Fitting a nanobody to ribonuclease P protein component 4

This site on ribonuclease P protein component 4 from Methanobrevibacter smithii poses a mixed chemical problem: hydrophobic strand residues lie among charged side chains and exposed backbone groups. A binder that covers the nonpolar surface also has to accommodate these polar neighbors. All structures here are computed, so every effect on binding is a prediction, not a measurement.

Target sequence: MSRGKRPKWMIEIAIERMNILFERAEMEFERHPERSNRYVVLAKKLSTKYNTKIPDKWARRYCKRCNKFLYPGHNATVRLVNEEVNILCGECGHVMKIPYHKEKKNKRRARYESIKKRNDE

Starting nanobody: EVQLVESGGGLVQPGRSLTLSCAASGFPVYNSLLGWYRQAPGKQRELVAAIFAGAGDYIDSVRGRFTISRDNAKNSIYLQMNSLRPEDTALYYCARYEKSGGYHGDYVYWGQGTQVTVSS

Numbering runs sequentially along each chain, not by an antibody scheme, and residues belong to the nanobody unless marked as the target's. Each variant is compared with the parent sequence, the best design so far.

The first variant combines Asn31Asp in CDR1 with Ser100Asp in CDR3, and the predicted effect is neutral. Position 31 trades hydrogen bonds to target Arg61 and the target Lys57 backbone for a salt bridge with that lysine. Asp100 gains a backbone hydrogen bond to target Asp56 but brings like charges together. Gains and costs may cancel, and the parent sequence stays.

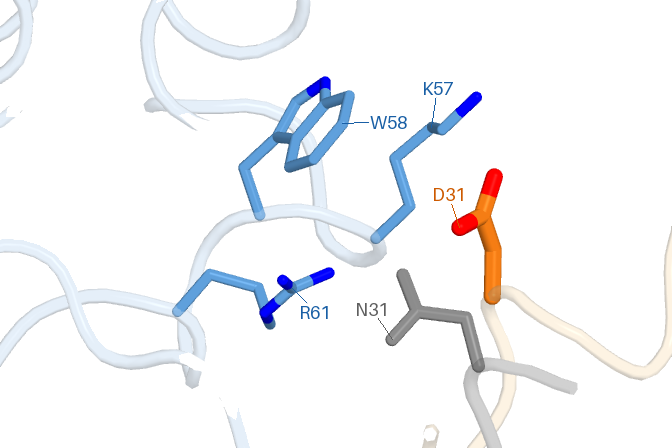
Asn31Asp beside target Lys57, Trp58 and Arg61, with the old side chain gray, the new one orange and target residues blue. Throughout, dashed lines are the polar contacts of just the one model drawn; a bond that most other predictions lack is treated as absent in the text.

Ala50Phe in CDR2 with His104Trp in CDR3 has a strongly negative predicted effect. Alanine only grazes target Leu80 and Val85, whereas phenylalanine lies against both and reaches target Val78 and Arg79. Trp104 finds target Lys107. However, the pose shifts and Leu33, Leu47 and Tyr97 lose contacts, suggesting that added bulk disturbs the existing fit. Both replacements are dropped.

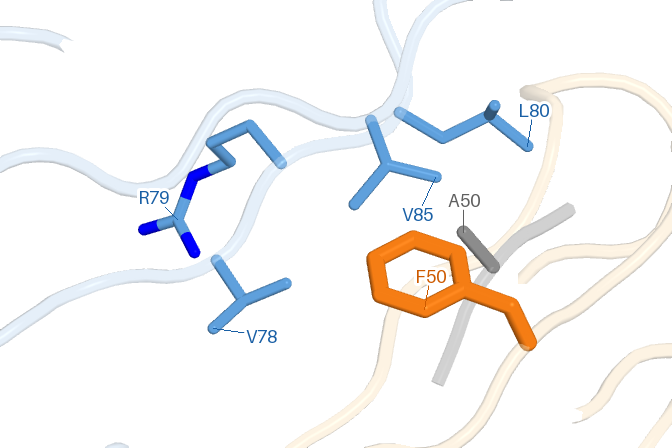
Ala50Phe with target Val78, Arg79, Leu80 and Val85.

Asp57Ser with His104Asn leaves predicted binding about level, so neither is kept. In CDR2, position 57 moves its hydrogen bond from the backbone of target Leu80 to that of target Val78, plausibly an even exchange. Asn104 adds a backbone hydrogen bond to target His101.

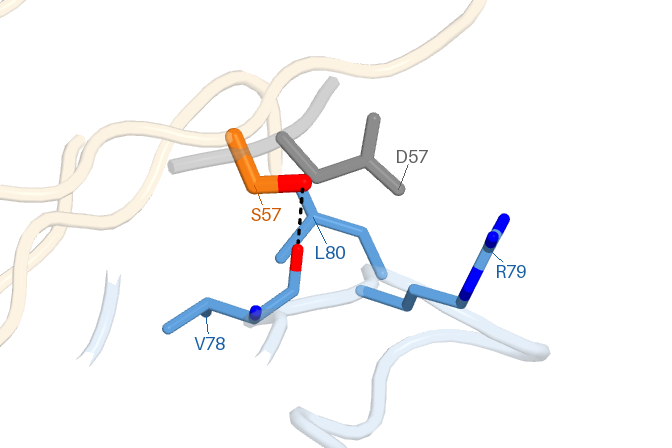
Asp57Ser with target Val78, Arg79 and Leu80.

For Asn31Asp, Phe52Leu, Lys99Ile and His104Gly together, the predicted effect is negative. Asp31 again pairs with target Lys57, and Gly104 makes a backbone hydrogen bond to target Lys104. Yet positions 52 and 97 both lose target Arg60, and position 99 loses target Asp56 along with its own positive charge. Thinner packing may explain the result, and the whole set is discarded.

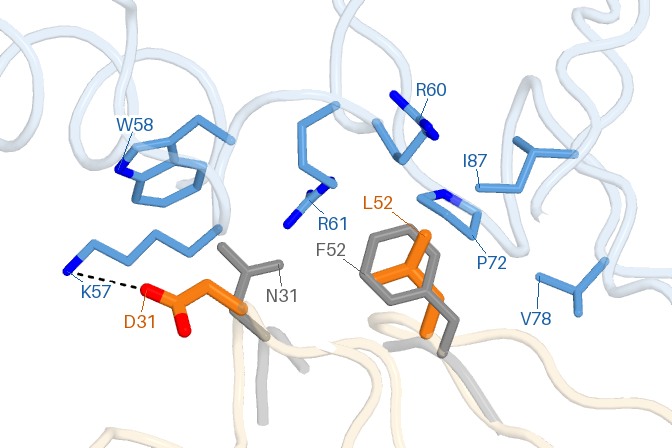
Phe52Leu and Asn31Asp with target Lys57, Arg60, Arg61, Pro72 and Ile87.

Asn31Gln alone has a neutral predicted effect and is not adopted. The longer amide rests on target Lys57 without either of asparagine's hydrogen bonds. A new salt bridge between Lys99 and target Asp56 may compensate.

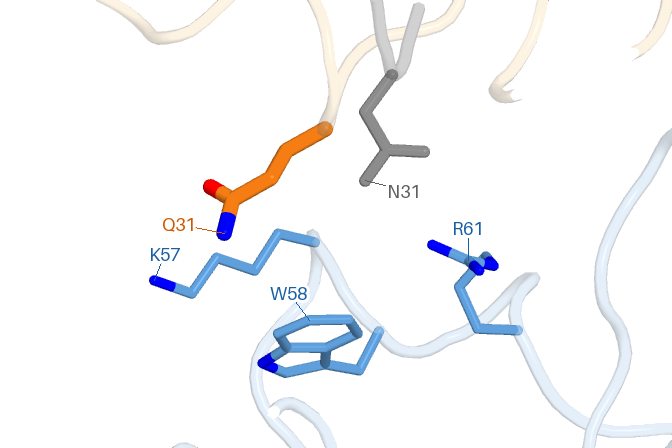
Asn31Gln with target Lys57, Trp58 and Arg61.

In CDR3, Tyr103Thr with Tyr107Ile makes little predicted difference, and the parent sequence stands. Position 103 has no stable partner before or after, while position 107 gives up target Lys104. Neither aromatic ring appears essential.

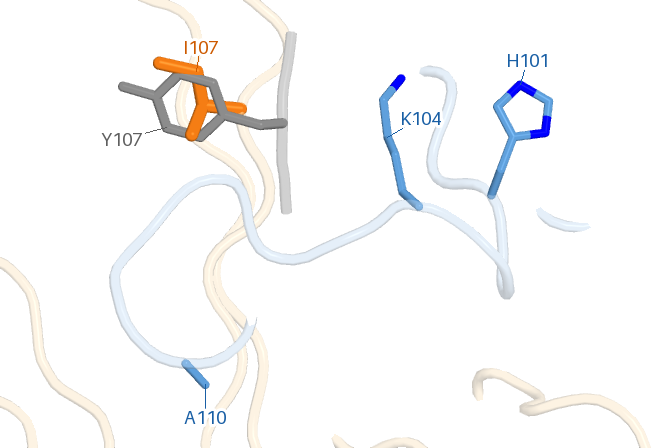
Tyr107Ile with target His101, Lys104 and Ala110.

With Leu33Trp in CDR1 and Gly102Tyr in CDR3, the predicted effect is strongly negative. Tryptophan retains leucine's partners, target Val85 and Ile98, and adds target Arg60, Ile87 and Tyr100, while Tyr102 hardly reaches the target. In the shifted pose, Tyr97 loses its hydrogen bond and Val108 leaves target Tyr100. The large indole may gain contacts at its neighbors' expense, although it is not tested alone. The pair is rejected.

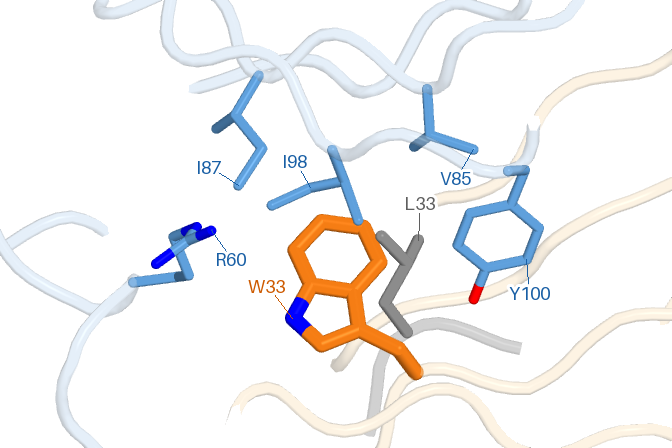
Leu33Trp with target Arg60, Val85, Ile87, Ile98 and Tyr100.

Tyr97Phe in CDR3 has a positive predicted effect and enters the parent sequence. Tyrosine lies against target Arg60, Ile98, Pro99 and Tyr100, hydrogen bonding to the proline's backbone. Phenylalanine settles against target Val85 and Ile98 and makes a backbone hydrogen bond to target Arg60. Burying a hydroxyl costs its interactions with water, so the plain ring may better suit this nonpolar patch.

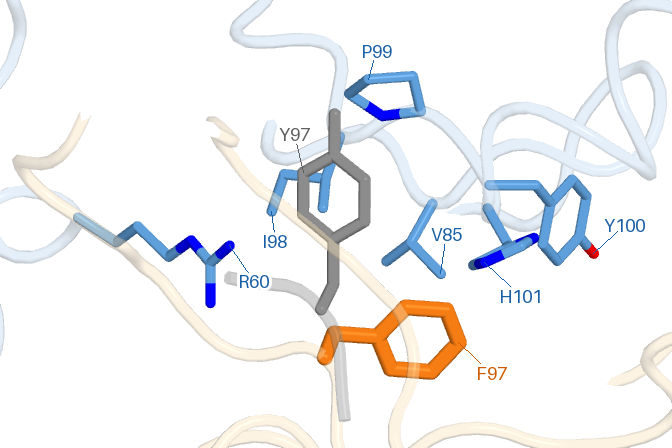
Tyr97Phe with target Arg60, Val85, Ile98, Pro99 and Tyr100.

Combining Phe52Leu, Gly54Asp, Phe97His and Ser100Asp gives a neutral predicted effect. Asp54 adds a hydrogen bond to target His74, His97 bonds to the target Pro99 backbone, and Asp100 pairs with target Lys53. Possibly offsetting these gains, Leu52 loses target Arg60 and Arg61, and Tyr30 loses target Glu26. Nothing is carried forward.

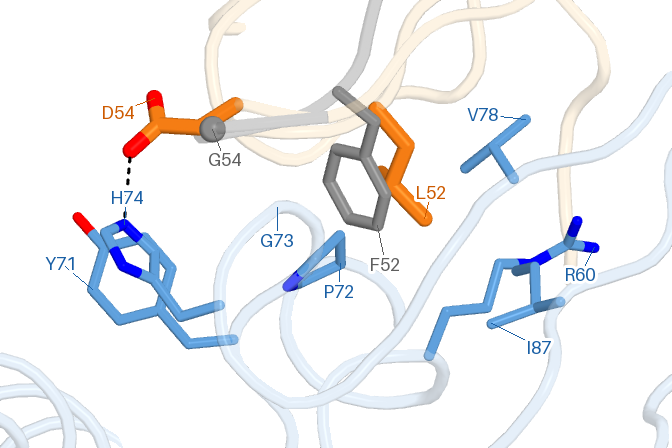
Phe52Leu and Gly54Asp with target Arg60, Pro72, His74 and Ile87.

Phe52Leu, Ala53Gly, Phe97Tyr and Lys99Tyr together leave predicted binding essentially unchanged. Leu52 loses target Arg61, and Gly53 only brushes target Pro72. Tyr97 keeps phenylalanine's nonpolar partners, while Tyr99 spreads across target Ala59, Arg60 and Lys64, perhaps making up for the smaller CDR2 side chains. The parent sequence is retained.

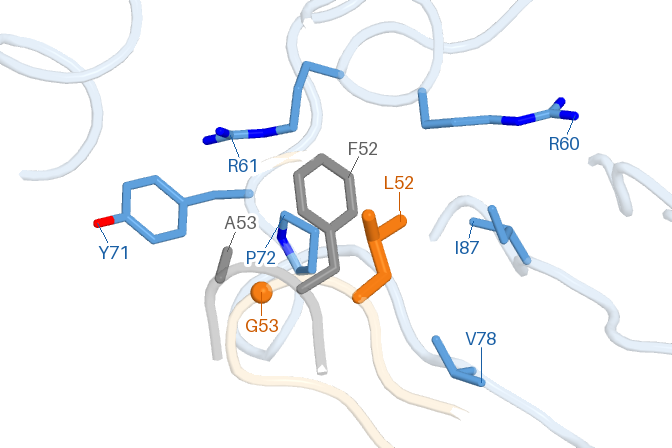
Phe52Leu and Ala53Gly with target Arg60, Arg61, Tyr71, Pro72 and Ile87.

For Tyr30Arg, Asn31Asp, Gly54Asp and Ala55Ser, the predicted effect is positive, and all four join the parent sequence. Position 30 loses target Glu26, and Asp31 forms its salt bridge with target Lys57. In CDR2, existing contacts persist while Asp54 adds a hydrogen bond to target His74 and Ser55 adds one to the target Val78 backbone. Adding polar bonds with little bulk plausibly helps, but no single replacement can take the credit.

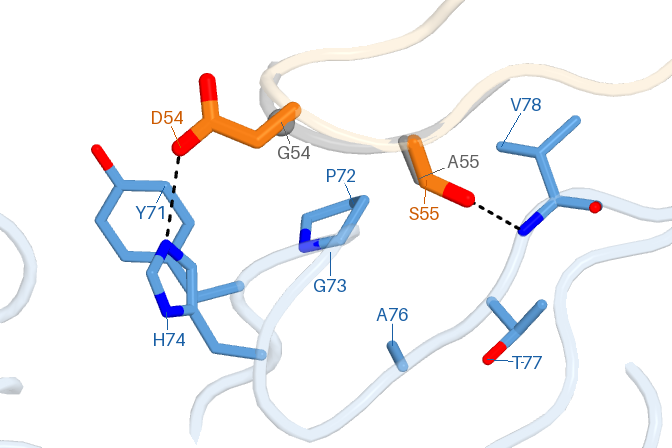
Ala55Ser and Gly54Asp with target Tyr71, Pro72, His74 and Val78.

Ala53Leu with Ser100Asp has a positive predicted effect, and both are kept. Leucine extends alanine's packing against target Tyr71 and Pro72 to target Arg61, whose side chain offers nonpolar carbons as well as charge. Position 100 remains at the fringe of target Asp56. As the pose adjusts, Arg30 pairs with target Glu26 and Phe97 regains target Ile98, so the benefit may be partly indirect.

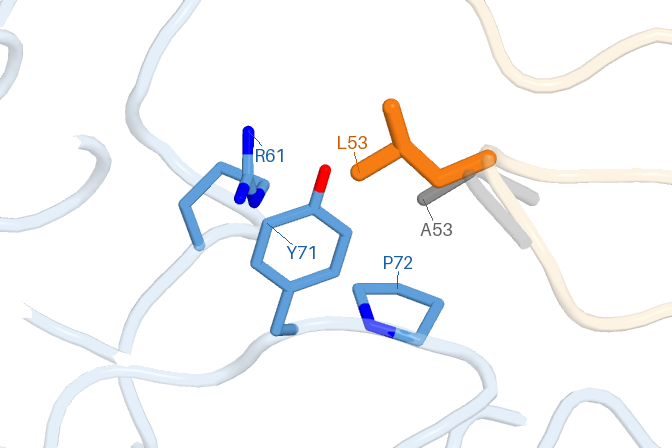
Ala53Leu with target Arg61, Tyr71 and Pro72.

Phe52Leu on its own is predicted to be neutral, so phenylalanine stays. The ring touches target Arg60, Arg61, Pro72 and Ile87, whereas leucine holds only the proline. The contacts do not explain why this costs so little.

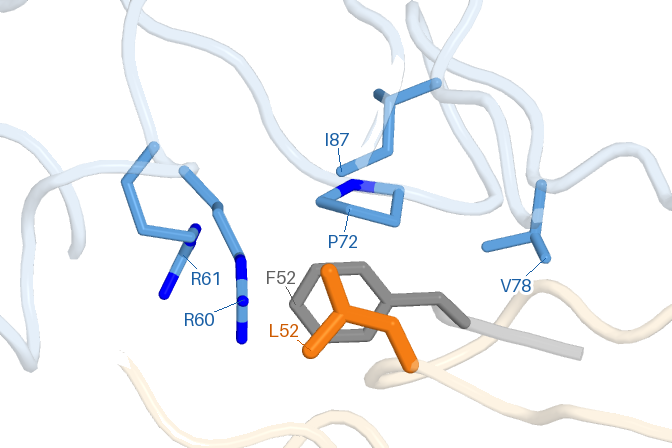
Phe52Leu with target Arg60, Arg61, Pro72, Val78 and Ile87.

Asp31Gln with Tyr103Met has no clear predicted effect, and neither is adopted. Gln31 replaces the salt bridge to target Lys57 with a hydrogen bond, and the previously unengaged position 103 meets target Glu103 and Lys104. Packing lost at Leu33 and Asp57 may offset that gain.

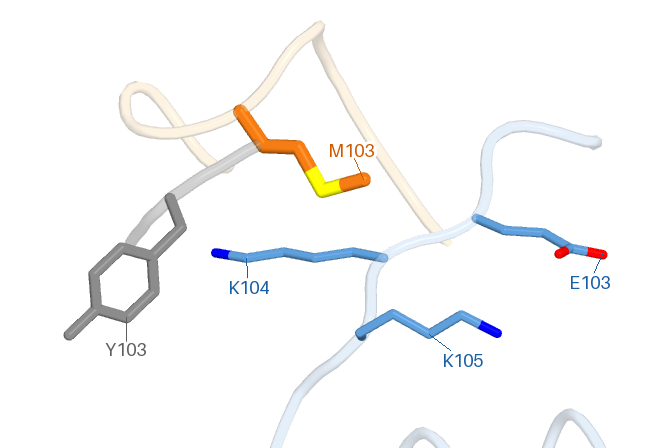
Tyr103Met with target Glu103, Lys104 and Lys105, the old binder laid onto the new pose.

The best design carries Tyr30Arg, Asn31Asp, Ala53Leu, Gly54Asp, Ala55Ser, Tyr97Phe and Ser100Asp. Its predicted binding is far better than the starting nanobody's, and its interface is modeled with confidence.

Final sequence: EVQLVESGGGLVQPGRSLTLSCAASGFPVRDSLLGWYRQAPGKQRELVAAIFLDSGDYIDSVRGRFTISRDNAKNSIYLQMNSLRPEDTALYYCARFEKDGGYHGDYVYWGQGTQVTVSS

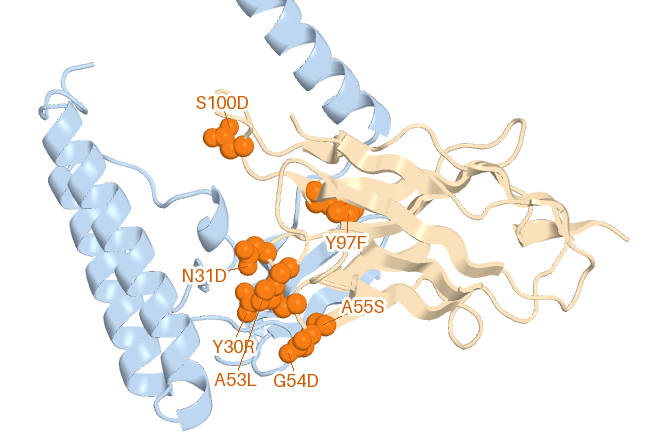
The whole final complex, with the target pale blue, the binder pale orange and side chains that differ from the start as orange spheres.

The predictions favor a closely fitted nonpolar center, with Leu33, Ala50 and Phe97 on the patch formed by target Val85 and Ile98. Hydrophobic residues at 52 and 53 cover target Pro72 and Arg61, and position 52 accepts phenylalanine or leucine. Short polar residues at 54, 55 and 57 supply hydrogen bonds to target His74 and the backbone of target Val78 and Leu80.

Around this center, the favored design matches charges: Arg30 with target Glu26, Asp31 with target Lys57, and Asp106 with target Arg60, although an amide also appears tolerable at 31. The predictions argue against large aromatics at 33 and 50, each tested only alongside another bulky CDR3 replacement, and against new contacts that displace established ones.